# Reshaping a minibinder for a Listeria thiol peroxidase

The target was thiol peroxidase from Listeria monocytogenes serotype 4b: MTQVTFKHNPVTLVGTERKVGDKAPNFTVVNRDLEEVTLHDYDGKVRLISVVPSIDTSVCSTQTRKFNEEASNLDNTVVLTISVDLPFAQKKWCAAEGLPNAITLSDHRDLSFGEAYGVVMKELRLLARSVFVVNAAGEIVYTEVVPEGSDHPNYEAAIEAAKKA

The starting design was a 66-residue minibinder: HLSAAERERALDEFQERAFASYRRLRAQGGMTEEELAQAVQRENPGADEHFYRVLAKRFAFLDDDQ

The site on the target mixed hydrophobic side chains, including F6, L86, F88 and L126, with polar T57 and S58 and charged residues such as K7, K92 and R125. Nothing here was measured in an experiment: every structure and binding effect is a computational prediction.

Each step changed the best design so far, called the parent, and was judged against it.

## Along binder helices 1 and 3

Step 1 combined R9W in helix 1 with D63Y in helix 3. The starting design had no reliable placement on the target, so none of its residues had known contacts. The computed call was that binding went down. Trading two charges for aromatic rings left the placement unresolved.

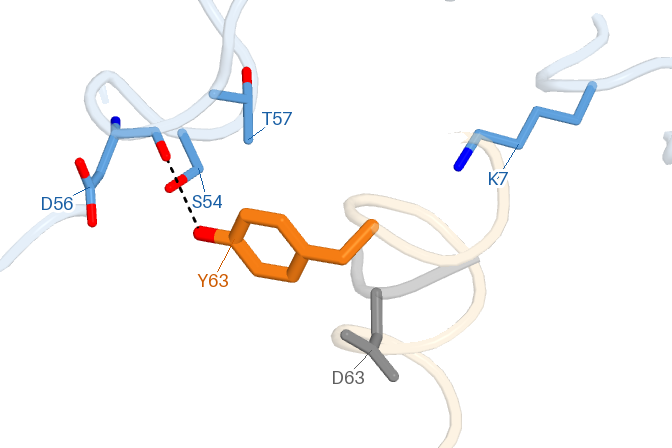
D63Y is shown with the old side chain in gray, the new one in orange, and target K7, S54, D56 and T57 in blue. These views use one predicted model apiece and draw its polar contacts as dashes; a bond that most other predictions lack is treated as absent in the text.

Step 2 paired E8V in helix 1 with Q66W at the binder's tail. Once these were introduced, the predicted interaction weakened. Both added hydrophobic surface, but no dependable binding mode emerged.

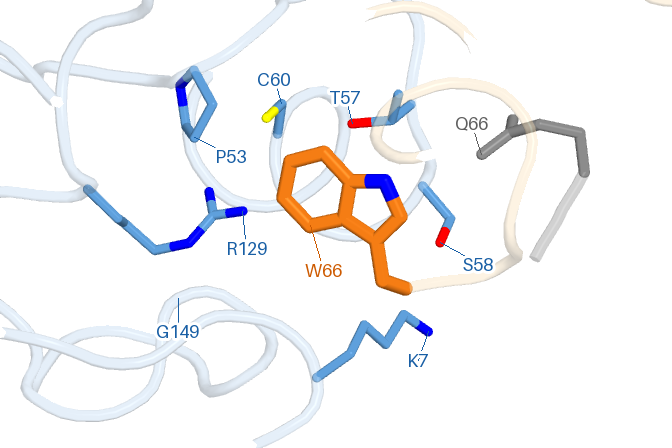
Q66W is shown near target K7, P53, T57 and S58, with the old binder laid onto the new pose.

Step 3 tried D65N, replacing an acid at the end of helix 3 with its neutral amide. The modelled grip neither tightened nor loosened. The placement stayed uncertain, and the change was not kept.

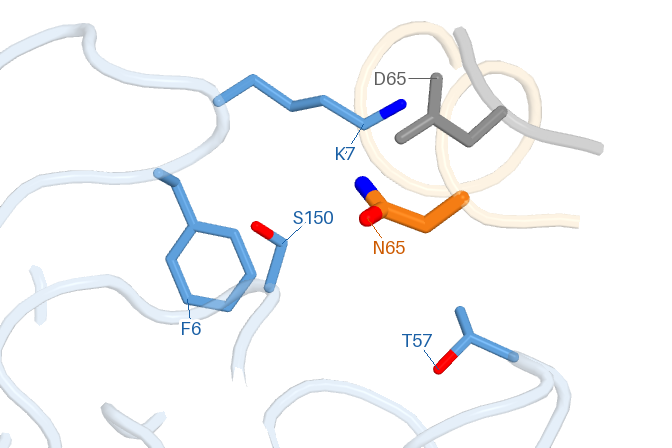
D65N is shown with target F6, K7, T57 and S150.

Step 4 put a large ring on helix 1 with E16W. According to the prediction, this variant bound worse than the parent. There were no trustworthy contacts to explain why.

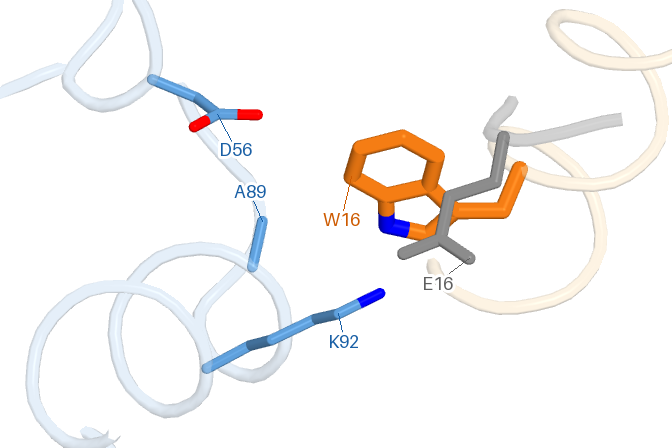
E16W is shown with target D56, A89 and K92.

Step 5 trimmed one helix 1 side chain with R9A and lengthened another with D12E. Predicted binding fell. The pose remained unsettled, and the two effects could not be separated.

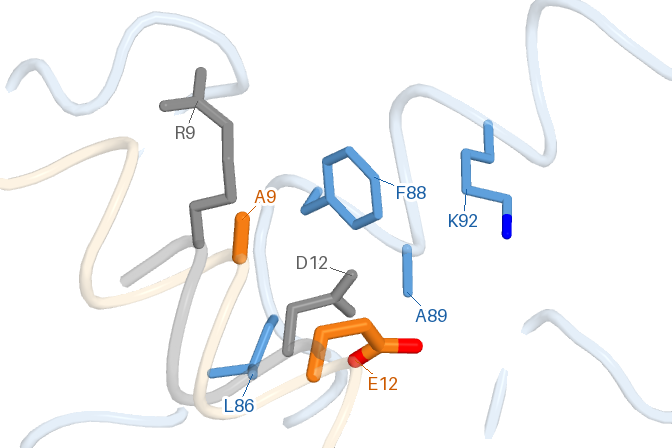
R9A and D12E are shown with target L86, F88, A89 and K92.

Step 6 made F61P in helix 3. With proline in place, the computed interaction weakened, again without a clear pose. Proline removes both the aromatic ring and a backbone hydrogen bond donor, and either loss may have mattered.

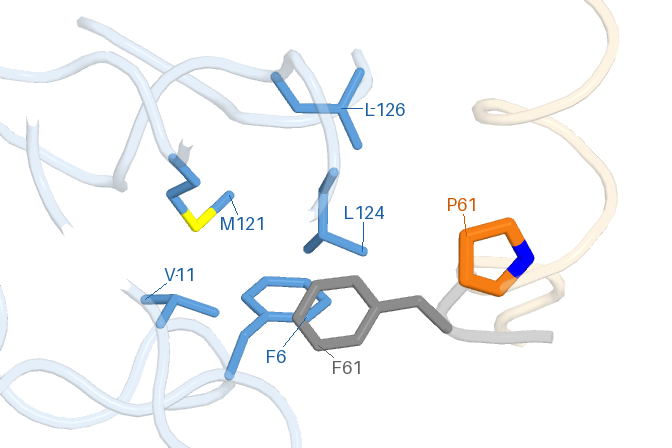
F61P is shown with target F6, V11, M121, L124 and L126.

Step 7 exchanged a positive charge on helix 3 for a ring, with R58Y. The predicted grip loosened. This variant also failed to settle on the target, and the starting design remained the parent.

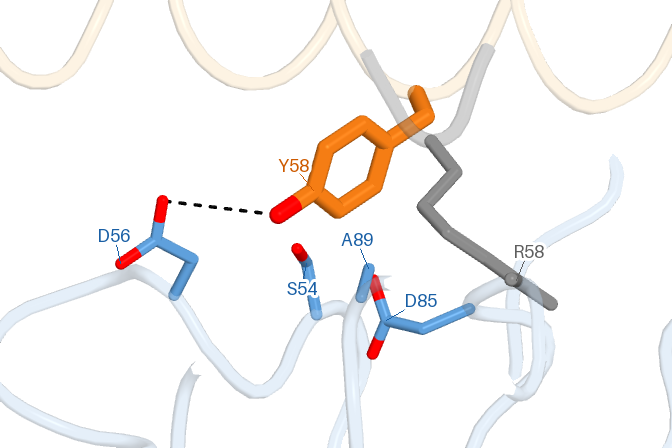
R58Y is shown near target S54, D56, D85 and A89, with the old binder overlaid on the new pose.

Step 8 replaced a short acid on helix 1 with a ring, through D12Y. The variant was predicted to bind better and became the parent. A credible pose appeared, with binder Y12 lying against target L86, F88 and A89 and hydrogen bonding to target K92. That hydrophobic patch probably suited tyrosine better than aspartate, or the glutamate of step 5, because burying a charge is costly.

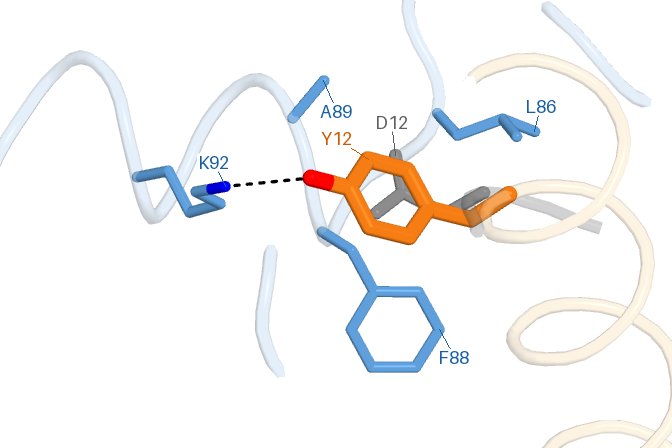
D12Y is shown with target L86, F88, A89 and K92.

## Around the target's R125 loop and F88 patch

Step 9 tried R58Q. The binder's arginine had hydrogen bonded to the backbone of target L124 and R125 and rested on L126, close to the positive charge of R125. Here the computed call was that binding went up, and R58Q was carried forward. Glutamine kept the backbone bonds and the L126 contact, so the likely gain was relief from repulsion. The tyrosine of step 7 had also removed the charge, but with a very different shape and in a parent lacking Y12.

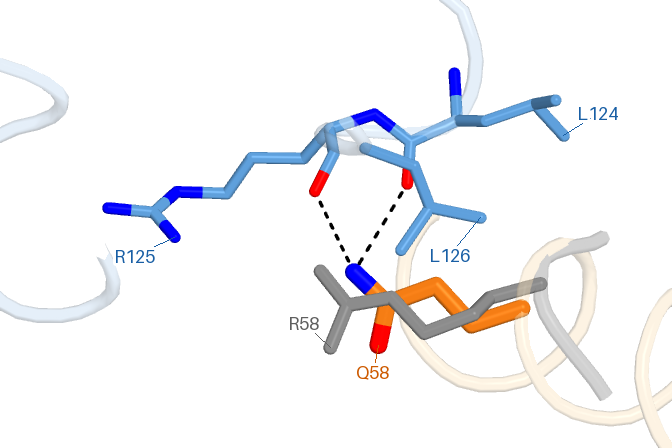
R58Q is shown with target L124, R125 and L126.

Step 10 made Y12W, enlarging the ring that covered target L86, F88 and A89. Once tryptophan was introduced, the modelled interaction weakened, so tyrosine stayed. W12 still met L86 and F88 but lost A89, while binder V54 gained a contact with target L124. The bigger ring seemingly fitted the patch less well.

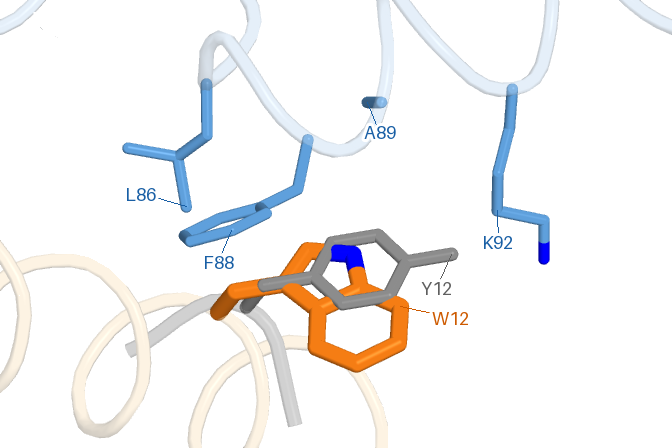
Y12W is shown with target L86, F88, A89 and K92.

Step 11 added a hydroxyl with F14Y, at a helix 1 position that had no consistent contact with the target. The predicted grip loosened sharply, and the binder lost its defined pose. Interface contacts did not explain this. One possibility is that F14 supported the binder's own core, where a polar group would be poorly tolerated.

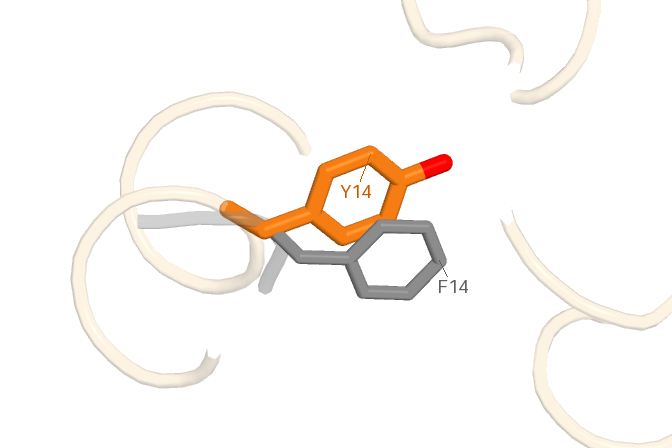
F14Y is shown, with no target residue near enough to be drawn.

Step 12 combined Q58D and D64E in helix 3. Binder Q58 had held the target's L124–L126 stretch, and D64 had formed a salt bridge with target K7. According to the prediction, the variant bound far worse than the parent, and it could no longer be placed reliably. Aspartate is shorter than glutamine and lacks its hydrogen bond donor, while the longer glutamate may have upset the pairing with K7. Either change could have been responsible.

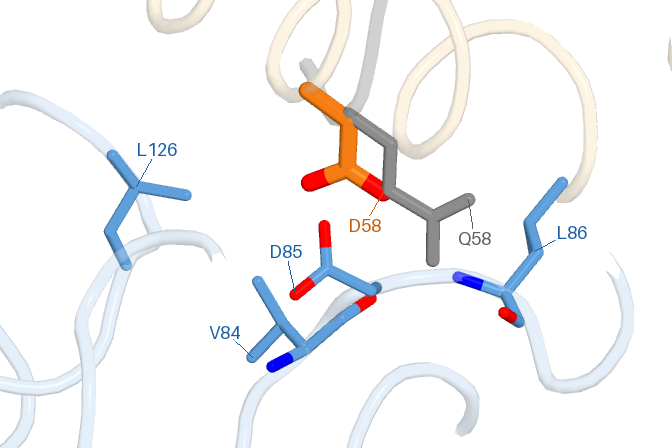
Q58D is shown near target V84, D85, L86 and L126, with the old binder laid onto the new pose.

## The end of helix 3 and the target's T57 and S58

Step 13 made D65T. The binder's aspartate had sat against target T57 and S58, hydrogen bonding to both the side chain and the backbone of S58. The call was for lower predicted binding. T65 touched target F6 and T57 but made no bonds to S58. Binder D64 gained a contact with F6, while binder E8 and Q15 lost their packing against target L34 and L86, respectively. Giving up S58 may have shifted the whole binder.

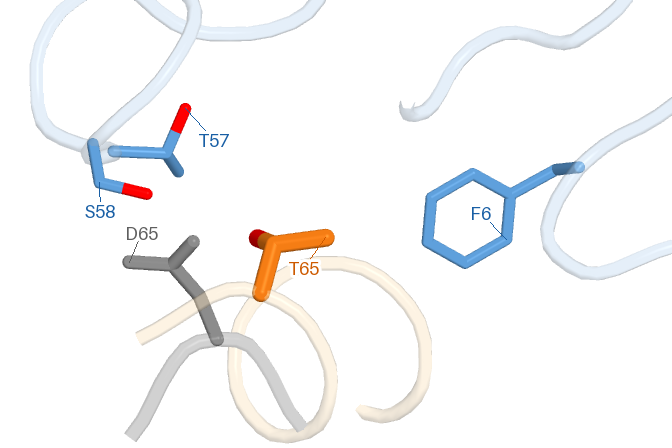
D65T is shown with target F6, T57 and S58.

Step 14 joined Q15R in helix 1 with D65N. Binder Q15 had leaned on target L86, and D65 had engaged T57 and S58. With both changes in, the computed interaction strengthened, and this design became the parent. R15 stayed on L86. N65 kept T57, formed a backbone-to-backbone hydrogen bond with S58 and added a hydrogen bond to target K7.

Unlike threonine, asparagine preserved a link to S58, which may have helped. Still, neither change can take the credit alone: D65N by itself had made no clear difference in step 3, though in a different parent.

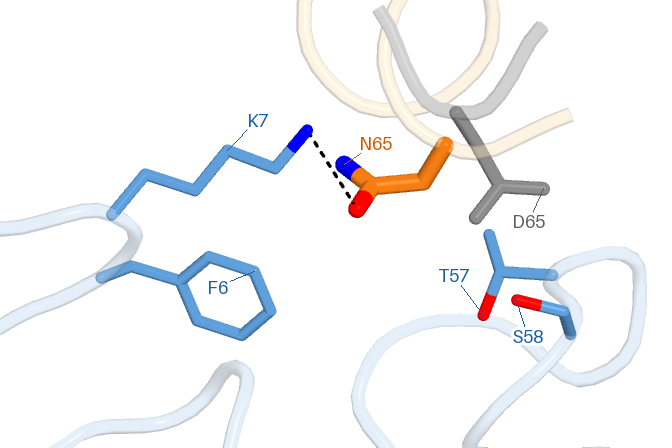
D65N is shown with target F6, K7, T57 and S58.

## The edges near target E123 and L34

Step 15 paired K57A with the reversal Q58R. Binder K57 had only grazed target E123 and L124, while Q58 had bonded to the backbone of L124 and R125 and touched L126. The modelled grip loosened greatly, and no convincing pose remained. Renewed repulsion from target R125 would fit step 9, but losing the lysine may also have contributed.

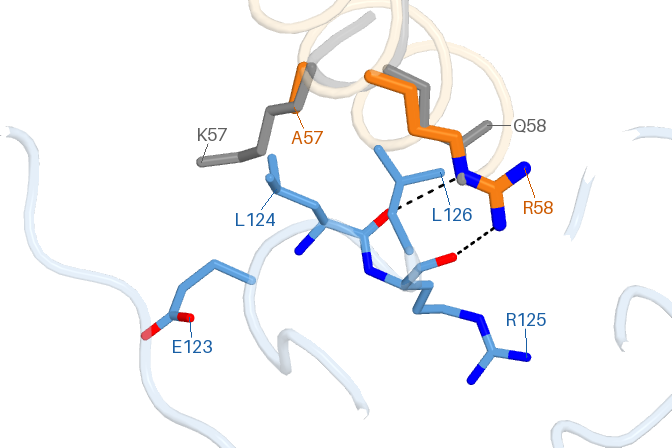
K57A and Q58R are shown with target E123, L124, R125 and L126.

Step 16 combined A5V in helix 1 with K57P in helix 3. Both old residues had made only glancing contact, A5 with target L34 and F88, and K57 with target E123 and L124. The variant was predicted to bind worse than the parent and was dropped. V5 settled against L34, P57 still brushed the same neighbors, and binder V54 and F61 gained contacts with target R125 and L124, respectively. However, binder N65 lost its hydrogen bond to target K7. Proline may have distorted helix 3 enough to outweigh the added packing, although valine's effect was not isolated.

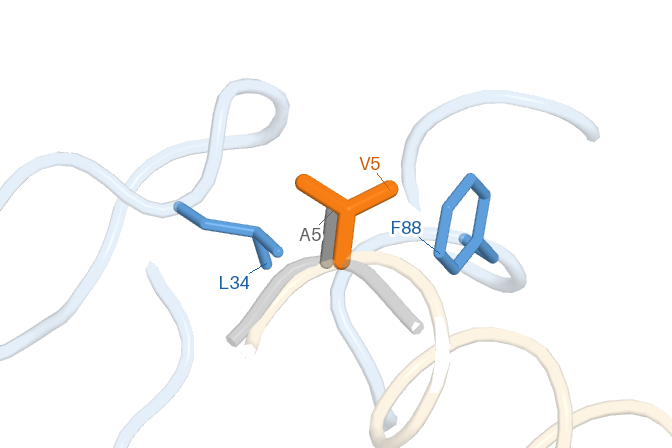
A5V is shown with target L34 and F88.

## The whole interface

The best design came from step 14 and carried D12Y, Q15R, R58Q and D65N: HLSAAERERALYEFRERAFASYRRLRAQGGMTEEELAQAVQRENPGADEHFYRVLAKQFAFLDDNQ

It was predicted to bind far better than the starting design, with moderate confidence in the modelled interface.

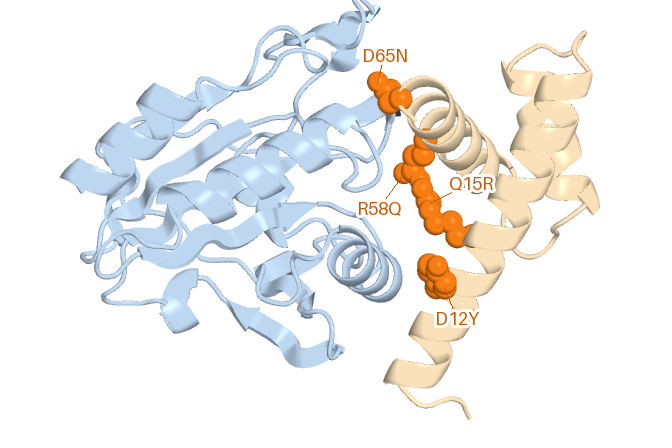
The final complex is shown with the target in pale blue, the binder in pale orange, and side chains that differ from the start as orange spheres.

The predictions favored a binder that engaged this target with two helices. On helix 1, they preferred tyrosine at position 12 over an acid or a larger ring, covering target L86, F88 and A89. Binder R9, L11 and R15 surrounded that contact. Binder E8 touched target L34 and F88, hydrogen bonded to H108 and formed a salt bridge with R109.

On helix 3, they favored a neutral amide at position 58, able to bond to the target's backbone without bringing a positive charge near R125. The ring of binder F61 spanned target F6, P53, S54, T57 and L126, while short polar side chains at 64 and 65 sat where the binder hydrogen bonded to target K7 and S58.

The predictions argued against proline in helix 3, a hydroxyl on binder F14, and trading the hydrogen bonds at position 65 for extra packing.